# Nanobody mutants against a GNAT family N-acetyltransferase

Target, a GNAT family N-acetyltransferase: MMEILQGNNKFYVGNEASPDAEITFQPSGDAIVIDHTYTDPKLRGQGIAKQLVERAVDYAREHNLKIVPLCPYARVVMERDPEMQSLIK

Starting nanobody, numbered sequentially rather than by an antibody scheme: EVQLVESGGGLVKPGGSLRLSCAASGFTFSDRYMAWFRQAPGKEREFVSAIYDEGRTIYADSVKGRFTISRDNAKNSLYLQMNSLRAEDTAVYYCAAMLPGGYYFGYDGGAVWGQGTLVTVSS

Modelled complex:
């Protein structure tokens, strides 16, 4: 069972310093800027990258923040879902 | 191989203007997300502006209405026009390129950074 954990400006799977998957972001006023995603090829096909984007979106909703998706994967995921798309700054 | 070289920084008085440039090489410029970040002394790097490959732009609230991001794909160049400059805009400004990656490549979807150009806004 893969558990998504919260770190400092990130969500990740596995070890925080050397994660098997992660999404990172930085605060910017009323938004977070998603600037990095990584998924170890061993986790391919398990949906973890999408789950990490979903977790970052939930975080933004929880804190009344918008999102600037500079990571191409995150942008694609968010733009395909109208509810996530509404959080794009 | 991939290079981003910023230029155009300098000393300017409050209310003045500067135009920053970023020359890119080593990748297909026209299909990349490009961005400007800045880092003031003693502060963490912060987002300034981005321009997507199709031309859509995003600005941090602190610069919206004063700064304009643009790109010239024929010249592989990114620009930041900065007007109505304030002391709090003093920072090293960095050009960033978001390299493409598939969601299954194990690719680091982070930015490639330039070396930065210093902007000082002071009387």
């Amino acid at each position: 069972m893969m558990e998504i954990l919260q770190g400092n400006n990130k969500f990740y799977v596995g070890n925080e310093a050397s994660p098997d998957a992660e999404i990172t972001f930085q605060p910017s006023g009323d938004a977070i800027v998603i600037d990095h995603t990584y998924t170890d090829p061993k986790l391919r096909g398990q949906g973890i990258a999408k789950q990490l984007v979903e977790r970052a979106v939930d975080y933004a909703r929880e804190h009344n923040l918008k999102i600037v998706p500079l990571c191409p994967y995150a942008r694609v995921v968010m733009e395909r879902d109208p509810e996530m798309q509404s959080l794009i700054k | 191989e991939v290079q981003l070289v910023e230029s155009g920084g300098g000393l300017v008085k409050p209310g003045g203007s500067l135009r920053l440039s970023c020359a890119a090489s080593g990748f297909t410029f026209s299909d990349r997300y490009m961005a400007w970040f800045r880092q003031a002394p003693g502060k963490e790097r912060e987002f300034v502006s981005a321009i997507y490959d199709e031309g859509r732009t995003i600005y941090a609230d602190s610069v919206k209405g004063r700064f304009t991001i643009s790109r010239d794909n024929a010249k592989n160049s990114l620009y930041l026009q900065m007007n109505s400059l304030r002391a709090e805009d003093t920072a090293v400004y960095y050009c960033a390129a978001m390299l493409p990656g598939g969601y299954y490549f194990g690719y680091d979807g982070g930015a490639v950074w330039g070396q930065g150009t210093l902007v000082t806004v002071s009387s």

All structures and outcomes here come from computation, and none reflects a measured affinity.

## 1. Aspartate in place of Tyr33

Binder Tyr33, in CDR1, rests against target Leu70, Pro72 and Arg75 and hydrogen-bonds to the arginine. Aspartate here is a probable impairment to predicted binding and is not kept. Asp33 forms a salt bridge with Arg75, but the ring's packing disappears and binder Tyr52 loses its hydrogen bond to target Pro69. The charge pair apparently cannot repay these losses.

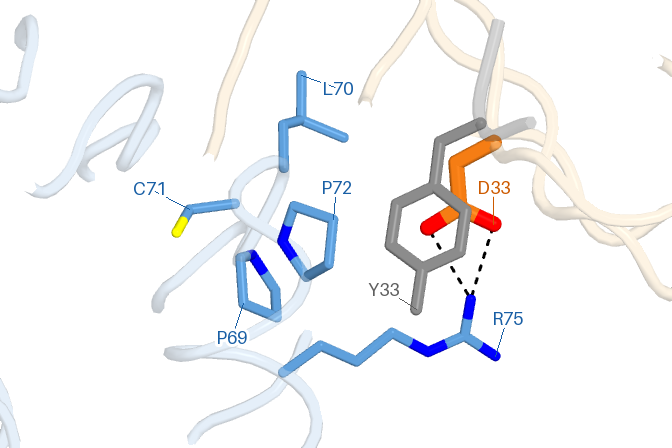
Aspartate (orange) in place of Tyr33 (gray), with target Leu70, Pro72 and Arg75 (blue). Dashes in these pictures mark polar contacts in a single prediction; some don't hold up in repeat predictions, and the text doesn't count them.

## 2. Phenylalanine in place of Tyr52

Binder Tyr52, in CDR2, lies against target Arg75 and hydrogen-bonds to the backbone of Pro69. Relative to the best design so far, phenylalanine is predicted to be detrimental to binding, so tyrosine stays. The ring still meets Arg75, but the hydrogen bond is gone, suggesting that the hydroxyl itself matters.

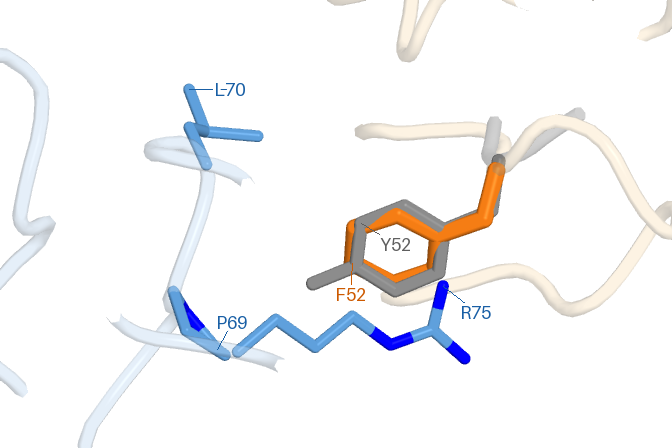
Phenylalanine in place of Tyr52, with target Pro69, Leu70 and Arg75.

## 3. Valine in place of Ile58

Binder Ile58, in CDR2, contacts target Val68. In summary, valine is a predicted improvement and is carried forward. Val58 keeps that contact and also meets target Lys89. The smaller side chain, still branched and nonpolar, may fit this edge of the site more easily.

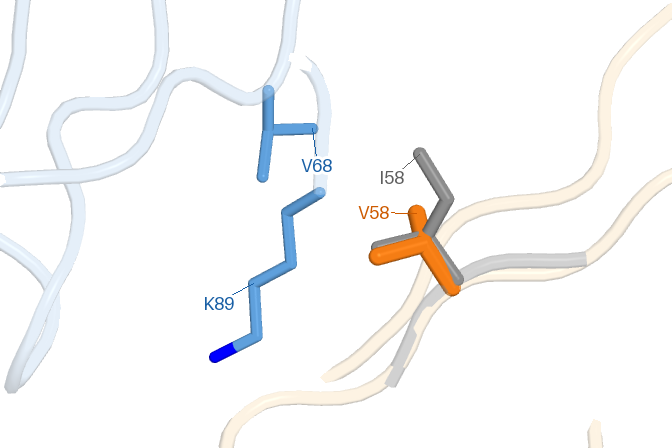
Valine in place of Ile58, with target Val68 and Lys89.

## 4. Tryptophan in place of Ala35

Binder Ala35, in CDR1, only grazes target Leu70. The computed effect of tryptophan on binding is strongly negative, and alanine stays. Trp35 presses against Leu70, but binder Phe37 and Met98 lose that residue, and binder Phe47 loses target Val68. The bulky indole probably crowds its neighbours off this hydrophobic patch.

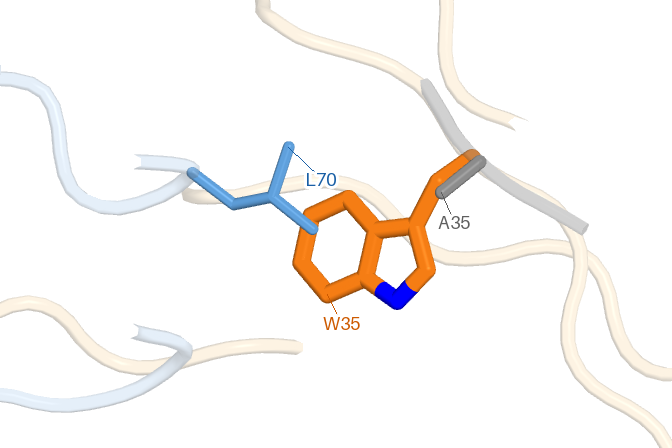
Tryptophan in place of Ala35, with target Leu70.

## 5. Glutamine in place of Gly109

In the best design so far, binder Gly109 of CDR3 has no persistent contact with the target. Versus that design, the glutamine mutant is predicted to bind better, and the edit is kept. Gln109 pairs backbones with target Thr37, lies along Cys71, Pro72 and Tyr73, and hydrogen-bonds to the Tyr73 backbone. Binder Tyr107 and Asp108 also gain contacts, so the long, polar-tipped side chain may anchor the surrounding loop.

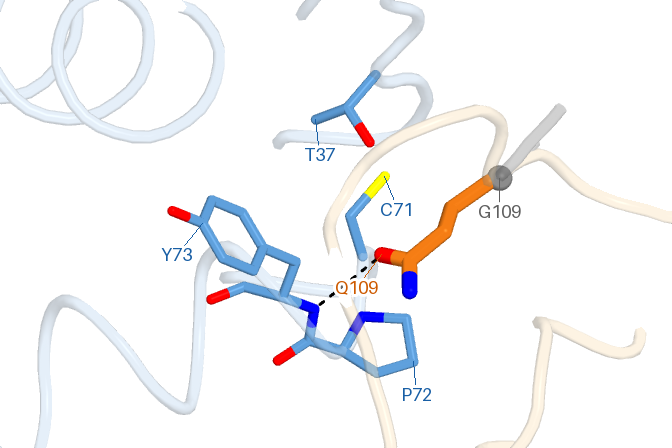
Glutamine in place of Gly109, with target Thr37, Cys71, Pro72 and Tyr73.

## 6. Asparagine in place of Tyr52

Binder Tyr52 spans the target's Pro69 backbone and Arg75. Asparagine is a probable severe impairment to modelled binding and is dropped. The mutant cannot be placed reliably on the target, so no contacts explain the result. Asparagine can form hydrogen bonds, but it lacks the ring and may be too short to reach Pro69.

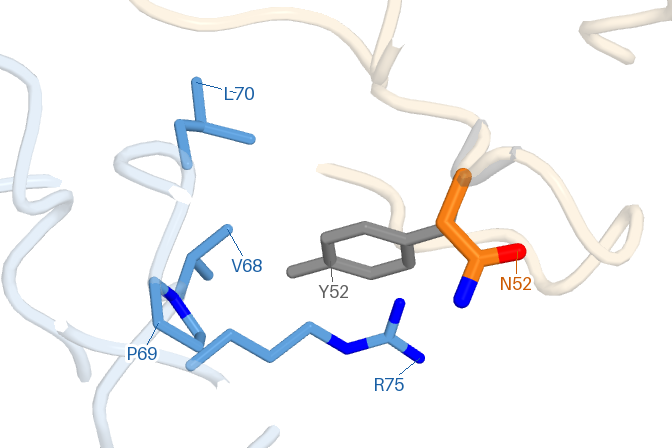
Asparagine in place of Tyr52, laid onto the earlier design's pose, with target Pro69, Leu70 and Arg75.

## 7. Tryptophan in place of Glu54

Binder Glu54, in CDR2, forms a salt bridge with target Arg75. Relative to the best design so far, tryptophan is expected to be detrimental to binding and is not kept. The indole lies against Arg75, but this contact seems to be worth less than a complementary charge.

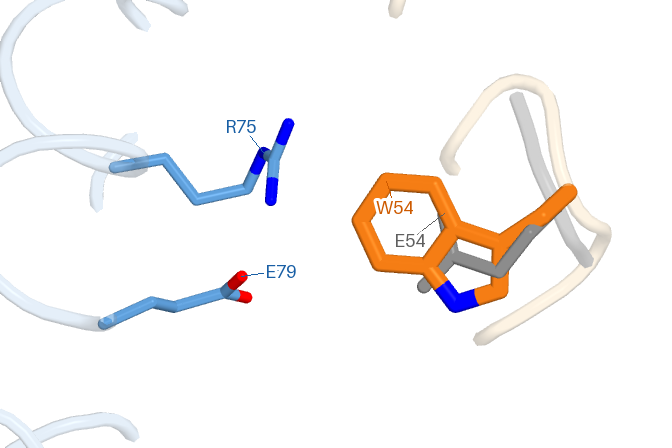
Tryptophan in place of Glu54, with target Arg75 and Glu79.

## 8. Aspartate in place of Tyr52

Binder Tyr52 offers its hydroxyl to target Pro69 and its ring to Arg75. Aspartate amounts to a large predicted setback and is discarded. No dependable bound arrangement emerges, leaving the contacts unknown. Together with the phenylalanine and asparagine mutants, this suggests that both ring and hydroxyl count, and that a negative charge replaces neither.

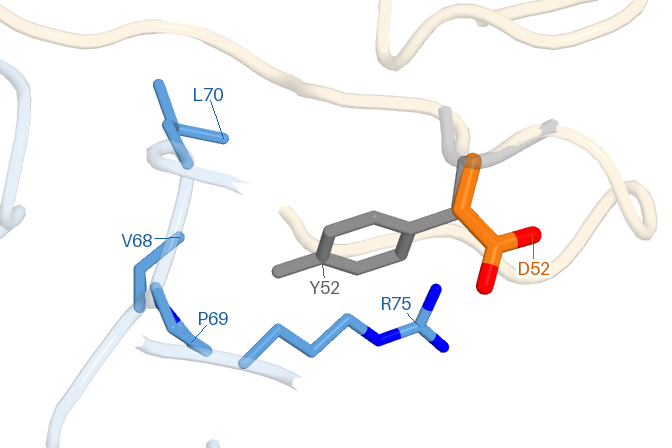
Aspartate in place of Tyr52, laid onto the earlier design's pose, with target Pro69, Leu70 and Arg75.

## 9. Arginine in place of Tyr107

Binder Tyr107, in CDR3, pairs backbones with target Thr39 and leans on Arg44. The predicted effect of arginine on binding is positive, and the edit is carried forward. The nanobody shifts, with Arg107 meeting target Pro19 and Tyr38 and forming a salt bridge to Glu22. Binder Pro100 gains backbone hydrogen bonding to target Tyr73, and binder Gly102 to target Thr37 and Thr39, although some contacts lapse, including that of binder Val58 with target Lys89. Both the charge pair and the reseated loop plausibly contribute.

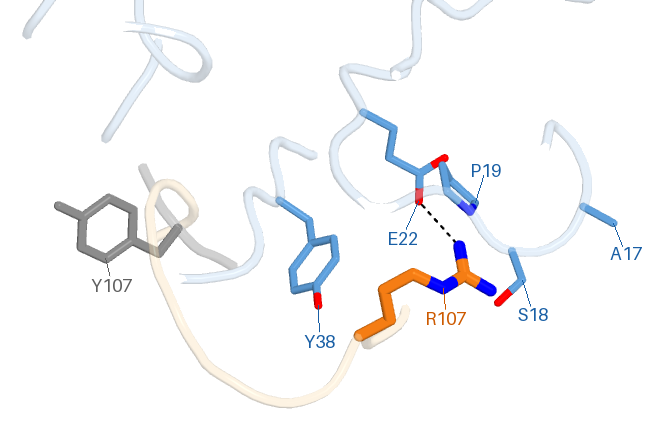
Arginine in place of Tyr107, with the old binder laid onto the new pose, beside target Pro19, Glu22 and Tyr38.

## 10. Tryptophan in place of Tyr104

Binder Tyr104, in CDR3, hydrogen-bonds to target His36 and the Thr37 backbone, rests on Tyr38 and pairs backbones with Thr39. Versus the best design so far, the tryptophan mutant is predicted to bind far worse and is dropped. Trp104 holds no lasting contact, and the backbone bonds of binder Pro100 and Gly102 vanish. The larger ring, which has no hydroxyl, probably unseats the loop from the target strand.

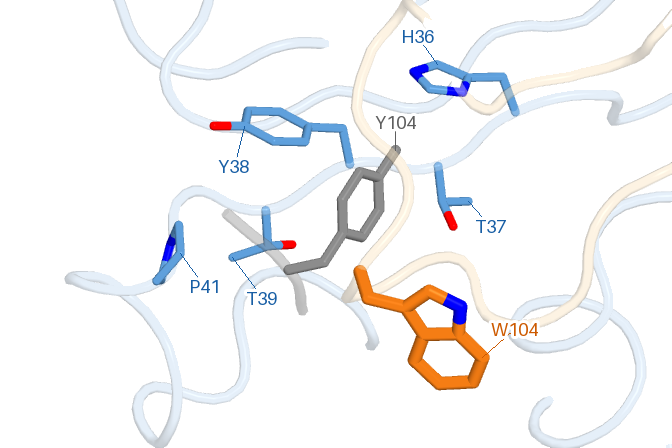
Tryptophan in place of Tyr104, with target His36, Thr37, Tyr38 and Thr39.

## 11. Threonine in place of Asp108

Binder Asp108, in CDR3, hydrogen-bonds to target His36. Threonine is a probable wash for predicted binding, and aspartate stays. Thr108 bonds to His36 through its own backbone, which suggests that the carboxylate is dispensable.

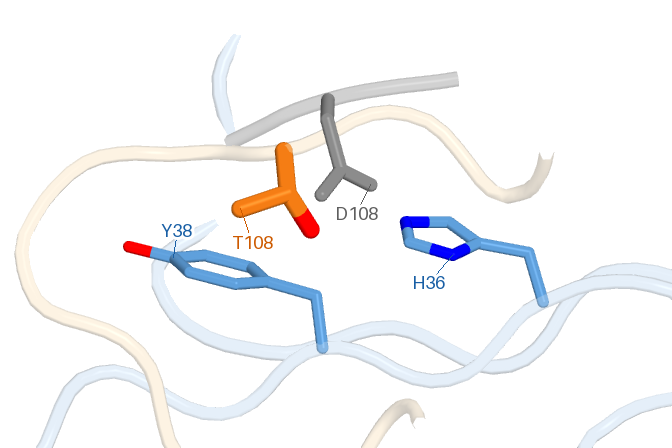
Threonine in place of Asp108, with target His36 and Tyr38.

## 12. Glutamate in place of Met98

Binder Met98, in CDR3, sits against target Asp35 and Leu70. Relative to the best design so far, glutamate is predicted to be highly detrimental to binding and is not kept. In a shifted complex, Glu98 touches target Leu70 and Pro72 and forms a salt bridge with Arg75, while binder Tyr33 loses its Pro72 contact and Arg75 hydrogen bond. The new charge may compete for the arginine and disturb the nonpolar packing nearby.

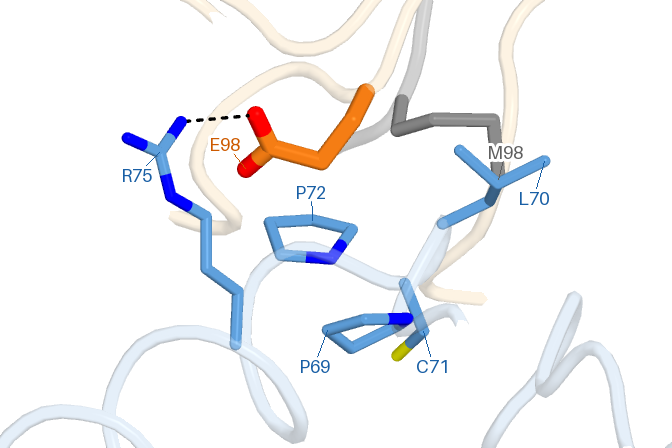
Glutamate in place of Met98, with the old binder laid onto the new pose, beside target Leu70, Pro72 and Arg75.

## 13. Methionine in place of Tyr33

Binder Tyr33 covers target Leu70, Pro72 and Arg75, hydrogen-bonding to the last. In summary, methionine is a major predicted setback, and tyrosine stays. Met33 reaches only Leu70, the nanobody moves, and binder Tyr52 trades its bond to target Pro69 for one to the Lys89 backbone. A flexible nonpolar chain seems unable to hold the orientation that tyrosine supports.

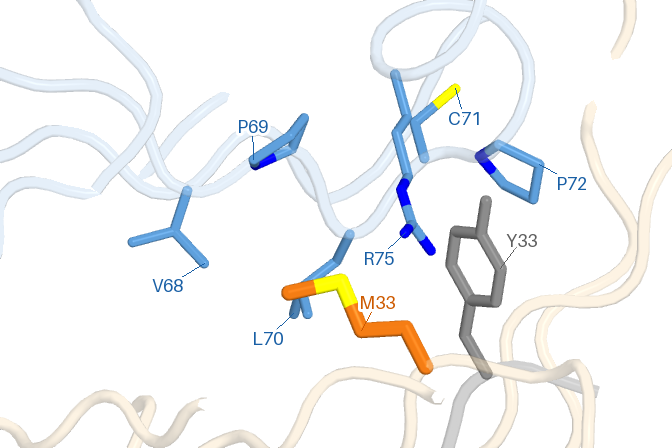
Methionine in place of Tyr33, with target Leu70, Pro72 and Arg75.

## 14. Valine in place of Arg56

Binder Arg56, in CDR2, sits near the like charge of target Arg75 and hydrogen-bonds to the Lys89 backbone. The modelled effect of valine on binding is strongly negative, so arginine stays. The mutant's placement is too uncertain for contacts to explain this. Arginine's long reach to the target's C-terminal residue may outweigh any repulsion.

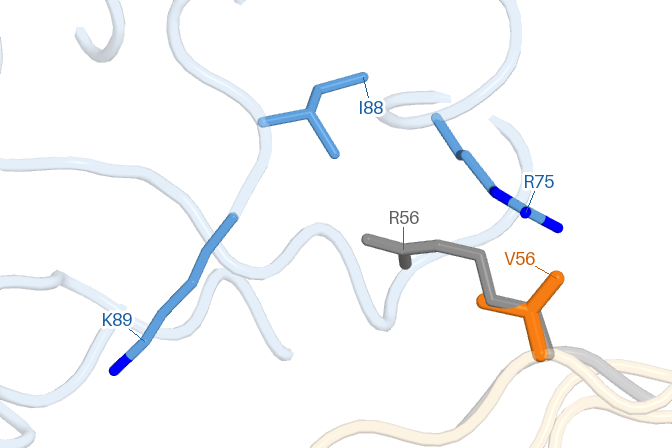
Valine in place of Arg56, laid onto the earlier design's pose, with target Arg75, Ile88 and Lys89.

## 15. Asparagine in place of Met98

Binder Met98 contacts target Asp35 and Leu70. Versus the best design so far, the asparagine mutant is expected to bind much worse and is discarded. Asn98 merely brushes target Leu70 and Pro72, the complex shifts, and binder Tyr33 and Pro100 lose their hydrogen bonds. Since neutral asparagine and charged glutamate both fare badly, the position probably needs a long nonpolar side chain.

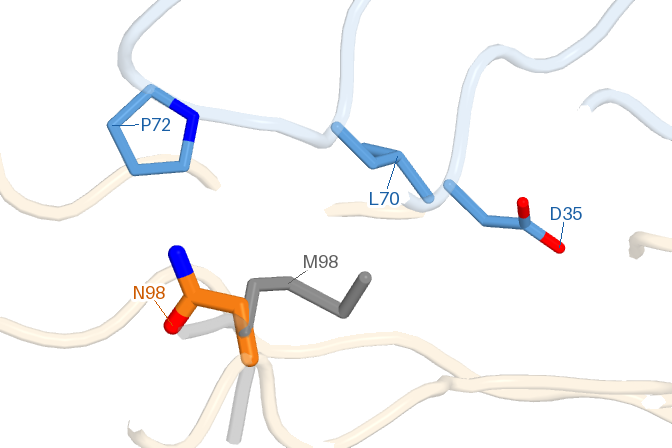
Asparagine in place of Met98, with target Asp35, Leu70 and Pro72.

## 16. Leucine in place of Tyr33

Binder Tyr33 lies across target Leu70, Pro72 and Arg75, with a hydrogen bond to the arginine. Leucine is a probable large impairment to predicted binding and is dropped. Leu33 retains only Leu70, the nanobody shifts, and binder Tyr52 again lets go of target Pro69. Every replacement tried for Tyr33 breaks that bond, suggesting that this ring also helps position CDR2.

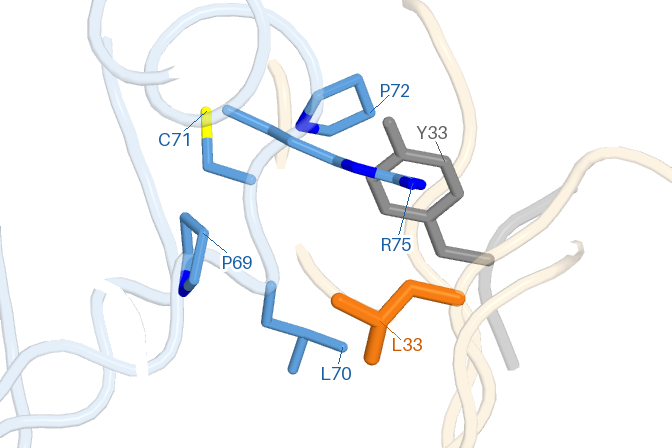
Leucine in place of Tyr33, with target Pro69, Leu70, Pro72 and Arg75.

## The best design and what the predictions favor

The best design overall carries valine in place of Ile58, arginine in place of Tyr107 and glutamine in place of Gly109. Its interface is modelled with confidence, and it is predicted to bind far better than the starting nanobody.

Final sequence: EVQLVESGGGLVKPGGSLRLSCAASGFTFSDRYMAWFRQAPGKEREFVSAIYDEGRTVYADSVKGRFTISRDNAKNSLYLQMNSLRAEDTAVYYCAAMLPGGYYFGRDQGAVWGQGTLVTVSS

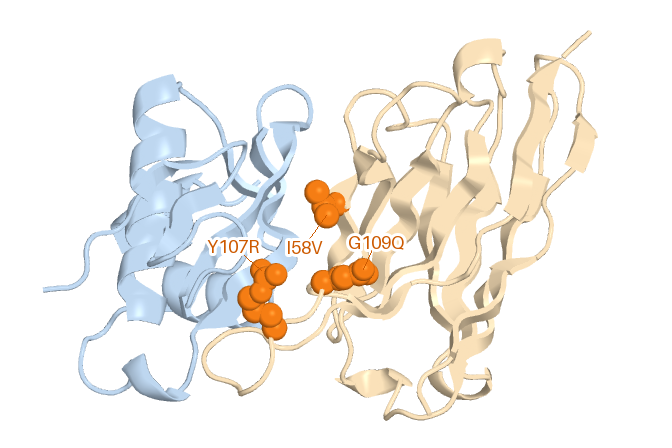
The final complex, with the target pale blue, the binder pale orange and the side chains that differ from the start as orange spheres.

Around target Leu70 and Arg75, the predictions favor tyrosines at binder positions 33 and 52, each supplying a ring and a hydrogen bond. Nonpolar binder residues Phe37, Phe47, Val58 and Met98 cover the target's Val68 and Leu70 patch, with a small residue at binder position 35 leaving them room. In CDR2, glutamate is favored at 54 to pair with target Arg75, and arginine at 56 to reach the target's Lys89 backbone.

Along the target strand from His36 to Thr39, the predictions favor a CDR3 held by backbone hydrogen bonds, with tyrosine at 104, arginine at 107 facing target Glu22, and glutamine at 109. Binder position 108 accepts aspartate or threonine.

The predictions disfavor tryptophan at binder positions 35, 54 and 104, polar residues at 98, valine at 56 and every tested replacement of Tyr33 or Tyr52. They also argue against gaining a salt bridge to target Arg75 at the expense of existing packing and hydrogen bonds.